A helical minibinder against a DUF3575 domain-containing protein

The starting design is an 89-residue minibinder that lays its second helix across a DUF3575 domain-containing protein, with its first helix touching one side of the site.

Target sequence: MRNLPIIILVICTLSASAQLSPKKETKTTFDHKYRVSMPLIIVPQLFTKSWDDRTNTQHIELHFKYELDAKNIVGVKFASWRLFQPMGILWWDGLLDKVESGTEYYPGYVRETGLGVSYQRMLWKGLFTTAEVLPQYKTYLDLDNNKIDNGFKLYTSLHLGYHWAFGKKKQFFVEPQIHCQTWLIDTNTPSEFKELDNRWANYFLFEPNLYFGIKF

Starting binder sequence: SEREKIIKKLEKILKKLEEIKEIILDIMAVAIKVLNKALEELKEKGASEEKIEAVEDIKYIVKQIGSNWLGETMELIEFVELLLKIFRN

Predicted structure:
């Protein structure tokens, strides 16, 4: 299992982020303290496949954040998705091809739904780091979407990103991010699902993502 | 027309995304080829299983990073293609 170097990297990144945080707090006027955001990629997915398509992940994700002050932002994350194959699967198996194989599909699906918390620290101008912890309820499903069993997954991630606000009141924003994530706790996986999961990593390193949102 | 201006901008963005995709594929092809060559040479020289496994671990990580960036690039391409379909109709 290739988890230990990844755990060390995540711990080192968290430690470095804490050390880089400035000590001085800035005053706030409490204008536009709230923000809501989502990954940009969810938008086209809503329109390109039917909801019940075998390969539709049914990805829903919303972030609600509150600015404690100019440097410190806390939040709640809601996420739900229906995986048809292991989350750690590699896309790379040739030029332009995704990793596609009937042998890599679950004998059904895994619905993962959770509500988590986040802490975001502004480092310099728009540059920030965020730590997220997302406990998820898992529902294992057959191909007809009937429940087989349930489980629990703890999804954790560390992000580095840049906050770009725009609009007359700086009320709109985009956030390109790179993150590392892992799910070290993952319980009660049925054997056929576990055999597939064990072929792939339980982490992602340096995954890019793009978020957009509104402050209010 | 504003519609035609938007279409041209989207087409330019799509072309740039396709170029980024090709760059990722080219970099990954070279990186994997070098790592496969190194693995072949280690096996031929009878290197330890520990050394061979370390290089295989590096190869896996390189594949994962490339897959993540390629996947997100491809999803952005799909998004721009959706927008083009909307504005062309």
């Amino acid at each position: 299992m290739r988890n230990l170097p990844i755990i060390i990297l995540v711990i080192c990144t968290l430690s470095a982020s804490a050390q880089l945080s400035p000590k001085k707090e800035t005053k706030t006027t409490f204008d536009h303290k709230y923000r809501v955001s989502m990954p940009l990629i969810i938008v086209p997915q809503l329109f390109t496949k039917s909801w019940d398509d075998r390969t539709n992940t049914q990805h829903i994700e919303l972030h609600f954040k509150y600015e404690l002050d100019a440097k410190n932002i806390v939040g709640v994350k809601f996420a739900s998705w229906r995986l048809f194959q292991p989350m750690g699967i590699l896309w790379w198996d040739g030029l332009l091809d995704k990793v596609e194989s009937g042998t890599e599909y679950y004998p059904g699906y895994v619905r993962e739904t959770g509500l988590g918390v986040s802490y975001q620290r502004m480092l310099w101008k728009g540059l920030f780091t965020t730590a997220e912890v997302l406990p998820q309820y898992k529902t294992y499903l057959d191909l007809d979407n009937n429940k087989i069993d349930n489980g629990f997954k703890l999804y954790t991630s560390l992000h580095l990103g840049y906050h770009w606000a725009f609009g007359k009141k700086k009320q709109f924003f985009v956030e390109p991010q790179i993150h590392c994530q892992t799910w070290l706790i993952d319980t009660n996986t049925p054997s056929e699902f576990k055999e597939l999961d064990n072929r792939w990593a339980n982490y992602f390193l340096f995954e890019p993502n793009l978020y957009f949102g509104i402050k209010f | 027309s504003e519609r035609e201006k938007i279409i041209k901008k989207l087409e330019k963005i799509l072309k740039k995304l396709e170029e980024i995709k090709e760059i990722i594929l080219d970099i990954m092809a070279v990186a994997i080829k070098v790592l496969n060559k190194a693995l072949e040479e280690l096996k031929e020289k009878g290197a330890s299983e520990e050394k061979i496994e370390a290089v295989e671990d590096i190869k896996y990580i390189v594949k994962q990073i490339g897959s993540n960036w390629l996947g997100e690039t491809m999803e952005l391409i799909e998004f721009v293609e959706l927008l083009l379909k909307i504005f062309r109709n």

At the center of the interface, binder Trp69 rests against target Ile178 and Pro208 and hydrogen-bonds to the backbone of Phe206. Binder Gln64 and Asn68 make further bonds to the same strand. On one flank, binder Phe79 and Leu82 cover a nonpolar target helix running from Leu40 to Phe47. On the other, binder Leu25 and Met28 meet target Trp92. All structures and binding changes described here come from computation, with nothing measured at the bench. Each variant is made from the baseline, the best binder so far, and compared with it.

The first variant combines K51E and L82I, and the prediction is, in a word, better. Binder position 51 has no lasting contact with the target in either form. Leu82, late in helix 2, touches only target Phe47, whereas isoleucine also reaches Pro44. A snugger nonpolar fit may be responsible, though the mutations are not separated and binder Tyr60 and Leu70 lose contacts. Both mutations are carried forward.

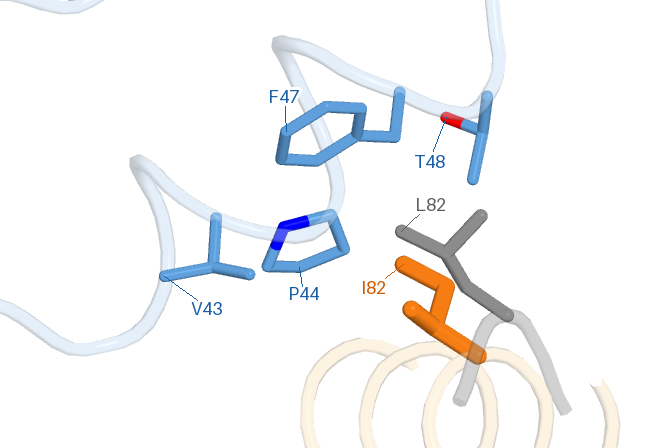
L82I beside target Pro44 and Phe47, with the old side chain gray, the new one orange and target residues blue. Dashes in these pictures mark polar contacts in a single prediction; the text goes by what most predictions agree on, which may be fewer bonds.

In the S67W, W69Y and E72W variant, predicted engagement wanes sharply. In the baseline, these helix 2 positions meet target Ile89, Ile178 and the strand around Pro208. The variant cannot be placed reliably, so its contacts are unknown. Two added indole rings could crowd the interface, and tyrosine may fill the Trp69 site poorly. The baseline stands.

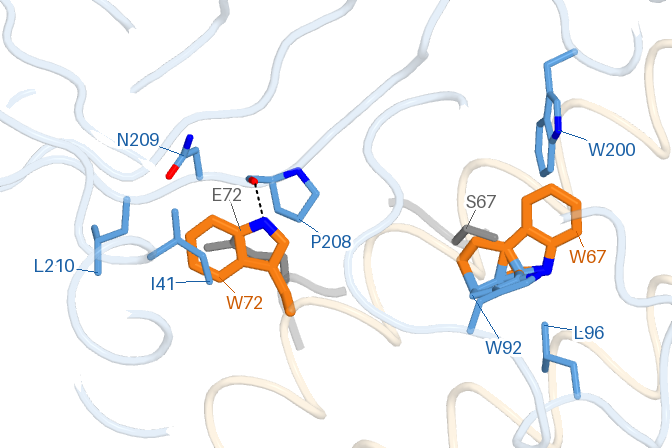
S67W and E72W among target Trp92, Trp200, Pro208 and Leu210.

With R3Y and I82P in place, the target is expected to be engaged far worse than by the baseline. Binder position 3 stays clear of the target. Pro82 keeps target Phe47 but loses Pro44, and proline, lacking an amide hydrogen, probably disturbs the end of helix 2. Renewed contacts by binder Tyr60 do not compensate, and the pair is dropped.

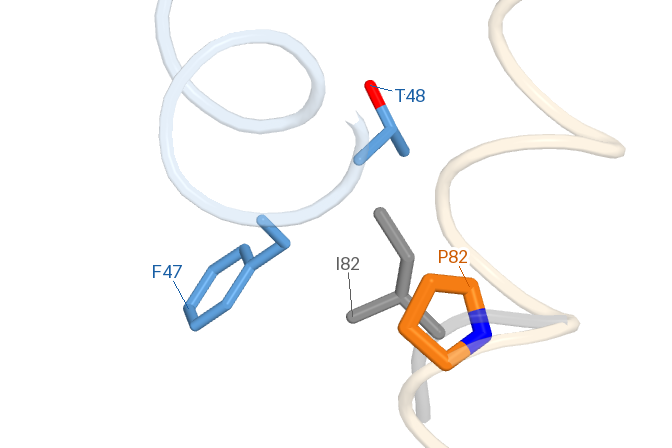
I82P near target Phe47 and Thr48, with the old binder laid onto the new pose.

For I6M, A29I and E72I, the one-word forecast is worse. Binder position 6 lies outside the interface. Ile29 in helix 1 meets target Lys98 and Val99, where alanine only grazed Val99, and Ile72 keeps the glutamate's contacts with target Pro208 and Asn209. Packing grows, so the contacts do not explain the decline. None is kept.

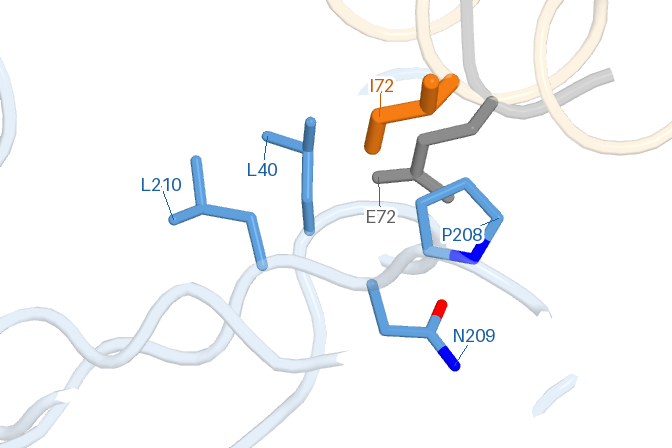
E72I beside target Leu40, Pro208, Asn209 and Leu210.

Modelled engagement by the R3I, I6L and I65F variant falls steeply, and no dependable pose emerges. Of the original residues, only Ile65 in helix 2 has a steady partner, target Leu205. A rigid aromatic ring may be too large there, although the helix 1 mutations could also affect the fold. The baseline is unchanged.

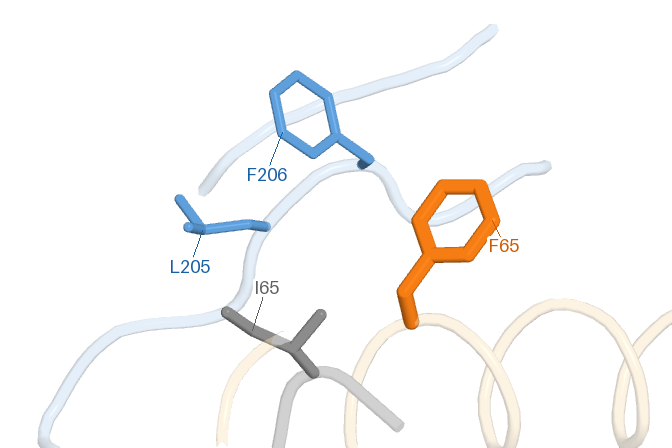
I65F next to target Leu205 and Phe206.

With N36K, K63E and E75D, binding is predicted to be weaker than the baseline's. Binder Lys63 forms a salt bridge with target Glu100 and lies against Trp200. Glutamate loses both interactions, and the pose shifts. Binder position 36 gives up a faint touch on target Glu100, while Asp75 still meets target Ile41. Reversing a charge beside an acidic residue is the likeliest cause, and the variant is set aside.

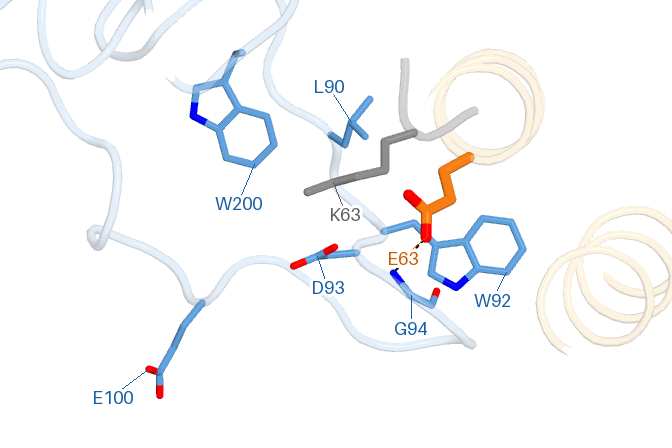
K63E among target Leu90, Trp92, Glu100 and Trp200.

The computed verdict on K37E, Q64R and E78F is much worse. Binder Gln64 hydrogen-bonds to the backbone of target Leu205. Arginine loses that bond and the contact with target Trp200, reaching Met87 and Ile89 instead. Binder Phe78 adds a contact with target Pro44, and position 37 makes none. The long, charged arginine may fit this largely nonpolar site badly. All three are discarded.

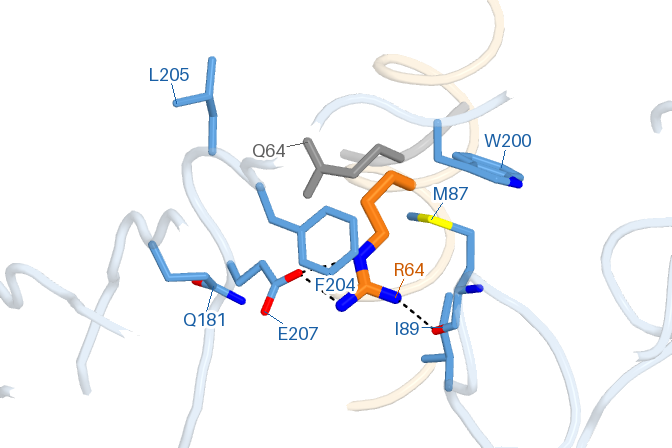
Q64R among target Met87, Ile89, Trp200, Phe204 and Leu205.

Engagement by the A29K, E72M and E75T variant is predicted to intensify. Binder Lys29 lies along target Lys98 and Val99. Met72 extends the glutamate's footprint to target Leu210, and Thr75 adds target Leu40 to Ile41. Elsewhere, binder Asn36 and Tyr60 gain hydrogen bonds to target Glu100 and Glu104, respectively. Removing two carboxylates from a greasy surface plausibly helps. Reach may matter too, since the earlier isoleucine at 72 missed Leu210. This variant becomes the baseline.

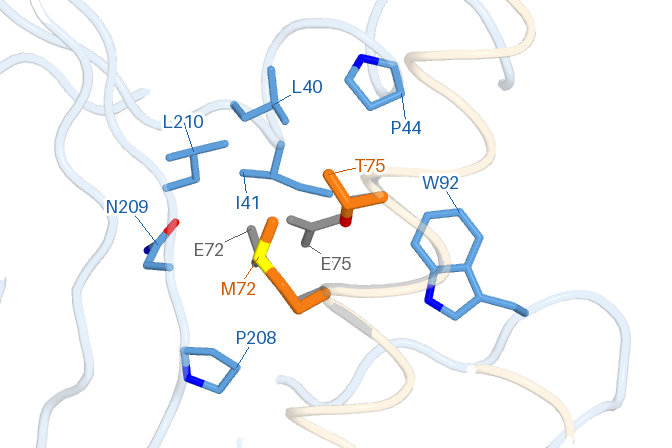
E75T and E72M beside target Leu40, Ile41, Pro208 and Leu210.

With I61E, Q64S and N68G in place, the target is modelled as better engaged than by the baseline. Binder Glu61 settles against target Tyr203, which isoleucine only brushed. Ser64 keeps target Trp200 but surrenders the glutamine's other contacts, including its backbone bond, and Gly68 merely skims target Glu207, where asparagine packed. Smaller residues may let helix 2 seat more comfortably, and the bond lost earlier with Q64R appears dispensable in this setting. All three mutations are retained.

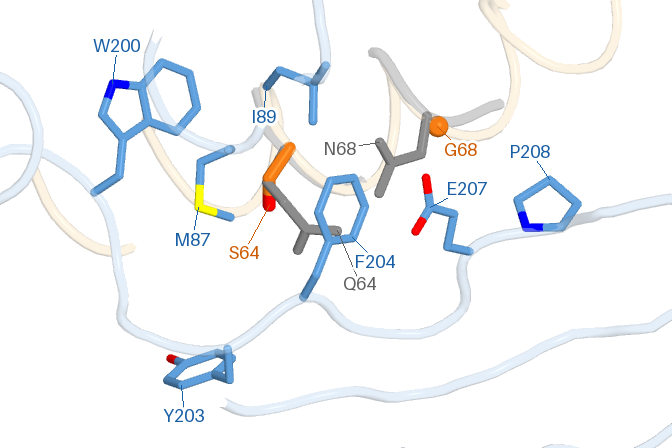
Q64S and N68G facing target Trp200, Phe204 and Glu207.

Summed up briefly, the prediction for S67A and F79R is far worse. In the baseline, binder Ser67 touches target Ile89, and Phe79 covers target Leu40 and Val43. The variant has no trustworthy pose. Putting a charge on that hydrophobic patch seems the greater disturbance, but the loss of the serine cannot be excluded. Neither mutation is kept.

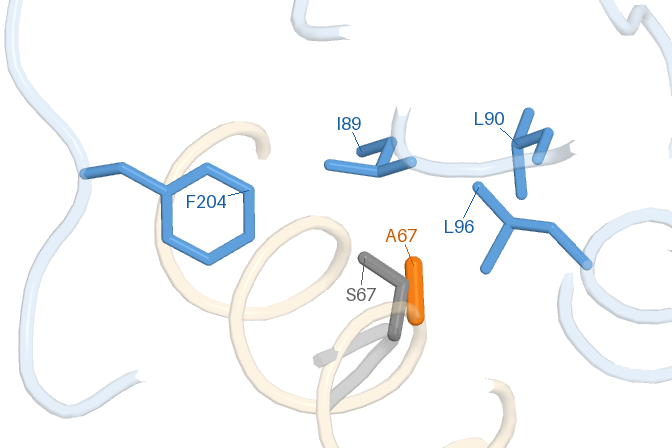
S67A near target Ile89, Leu90 and Phe204, with the variant laid onto the earlier design's pose.

Computed engagement by the M28F, E61R and M72A variant drops markedly. Binder Phe28 scarcely reaches target Val99, on which methionine rested, and Ala72 keeps target Pro208 but abandons Asn209 and Leu210. Binder Arg61 gains a hydrogen bond to target Tyr203. Thinner packing on both helices may explain the result, perhaps along with the charge reversal. The baseline holds.

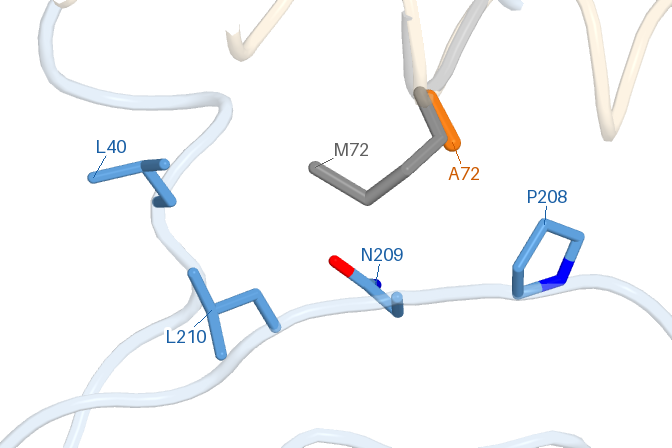
M72A beside target Pro208, Asn209 and Leu210.

With K29F, K59E and Y60F, the expected binding is much weaker than the baseline's. Binder Phe29 adds target Lys98, and Phe60 trades target Arg199 for Met87 and Ala201. However, Glu59 forfeits the lysine's salt bridge to target Glu100, which also loses its contacts with binder Ile32 and Asn36. As with K63E, an acid near Glu100 probably disrupts this polar cluster. The variant is not carried forward.

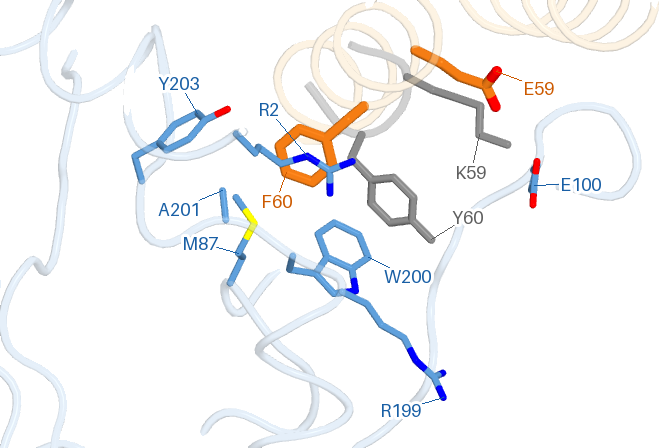
Y60F and K59E among target Met87, Glu100, Arg199 and Trp200.

For I32N and G71L, the predicted result in a word is worse. Binder Ile32 in helix 1 leans on target Val99 and Glu100, which asparagine hardly touches. Leu71 gains target Ile41, where glycine only skimmed target Trp92, but binder Asn36 and Lys63 lose their bonds to target Glu100. Either lost nonpolar packing or added bulk could loosen that flank. Both mutations are dropped.

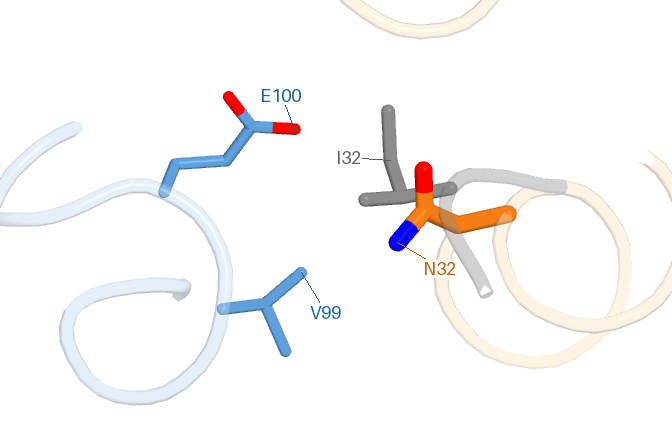
I32N next to target Val99 and Glu100.

In the K29F, E61K and M72I variant, modelled engagement wanes greatly. Binder Phe29 only grazes target Val99, where lysine packed, and Lys61 exchanges packing on target Tyr203 for a hydrogen bond. Ile72 again falls short of target Leu210, suggesting that methionine's length is useful, though any of the three may contribute. The baseline remains.

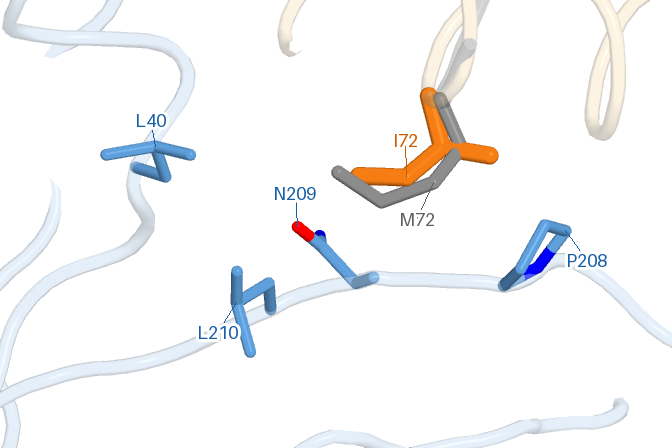
M72I beside target Leu40, Pro208, Asn209 and Leu210.

With E61R and S64T in place, the target is predicted to be engaged less well than by the baseline. Binder Arg61 adds a contact with target Ala201 and a hydrogen bond to Tyr203, while Thr64 meets target Phe204 instead of Trp200. The contacts offer no clear cause, though a positive charge at 61 or extra bulk at 64 may be unwelcome. Neither is adopted.

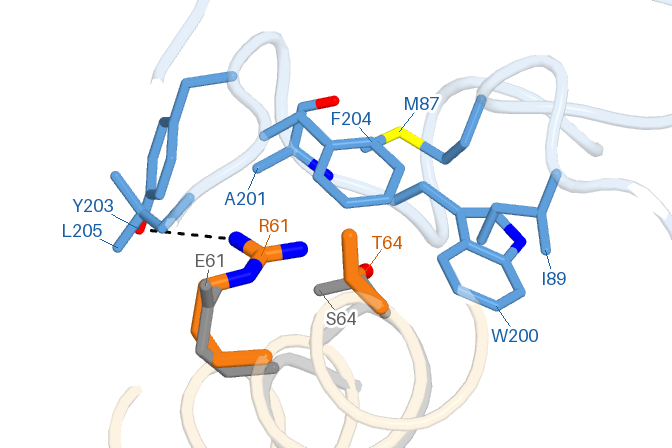
S64T and E61R among target Trp200, Ala201, Tyr203 and Phe204.

The best design overall carries A29K, K51E, I61E, Q64S, N68G, E72M, E75T and L82I. Its interface is modelled with confidence, and it is predicted to bind far better than the starting design.

Final binder sequence: SEREKIIKKLEKILKKLEEIKEIILDIMKVAIKVLNKALEELKEKGASEEEIEAVEDIKYEVKSIGSGWLGMTMTLIEFVEILLKIFRN

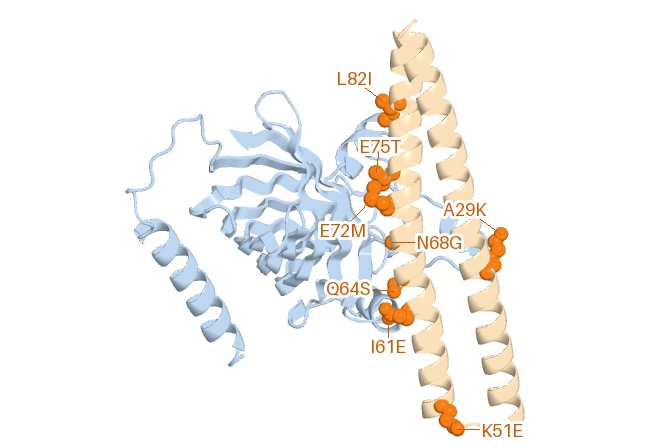
The final complex, with the target pale blue, the binder pale orange and side chains that differ from the start as orange spheres.

The predictions favor a binder whose second helix presents a mostly nonpolar face: Trp69 against target Ile178 and Pro208, a long, flexible Met72 reaching target Leu210, and Thr75, Phe79 and Ile82 along the target helix from Leu40 to Phe47. They also favor small residues at binder positions 64 and 68 together with Glu61 on target Tyr203. On the other flank, binder Met28 and Ile32 cover target Val99, while binder Lys59, Lys63 and Asn36 surround target Glu100.

Because the mutations come in groups, each preference is an inference. On that footing, the predictions argue against acids at binder positions 59 and 63, positive charges at 61 and 79, added bulk at 64, 65 and 67, shorter side chains at 72, and proline at 82.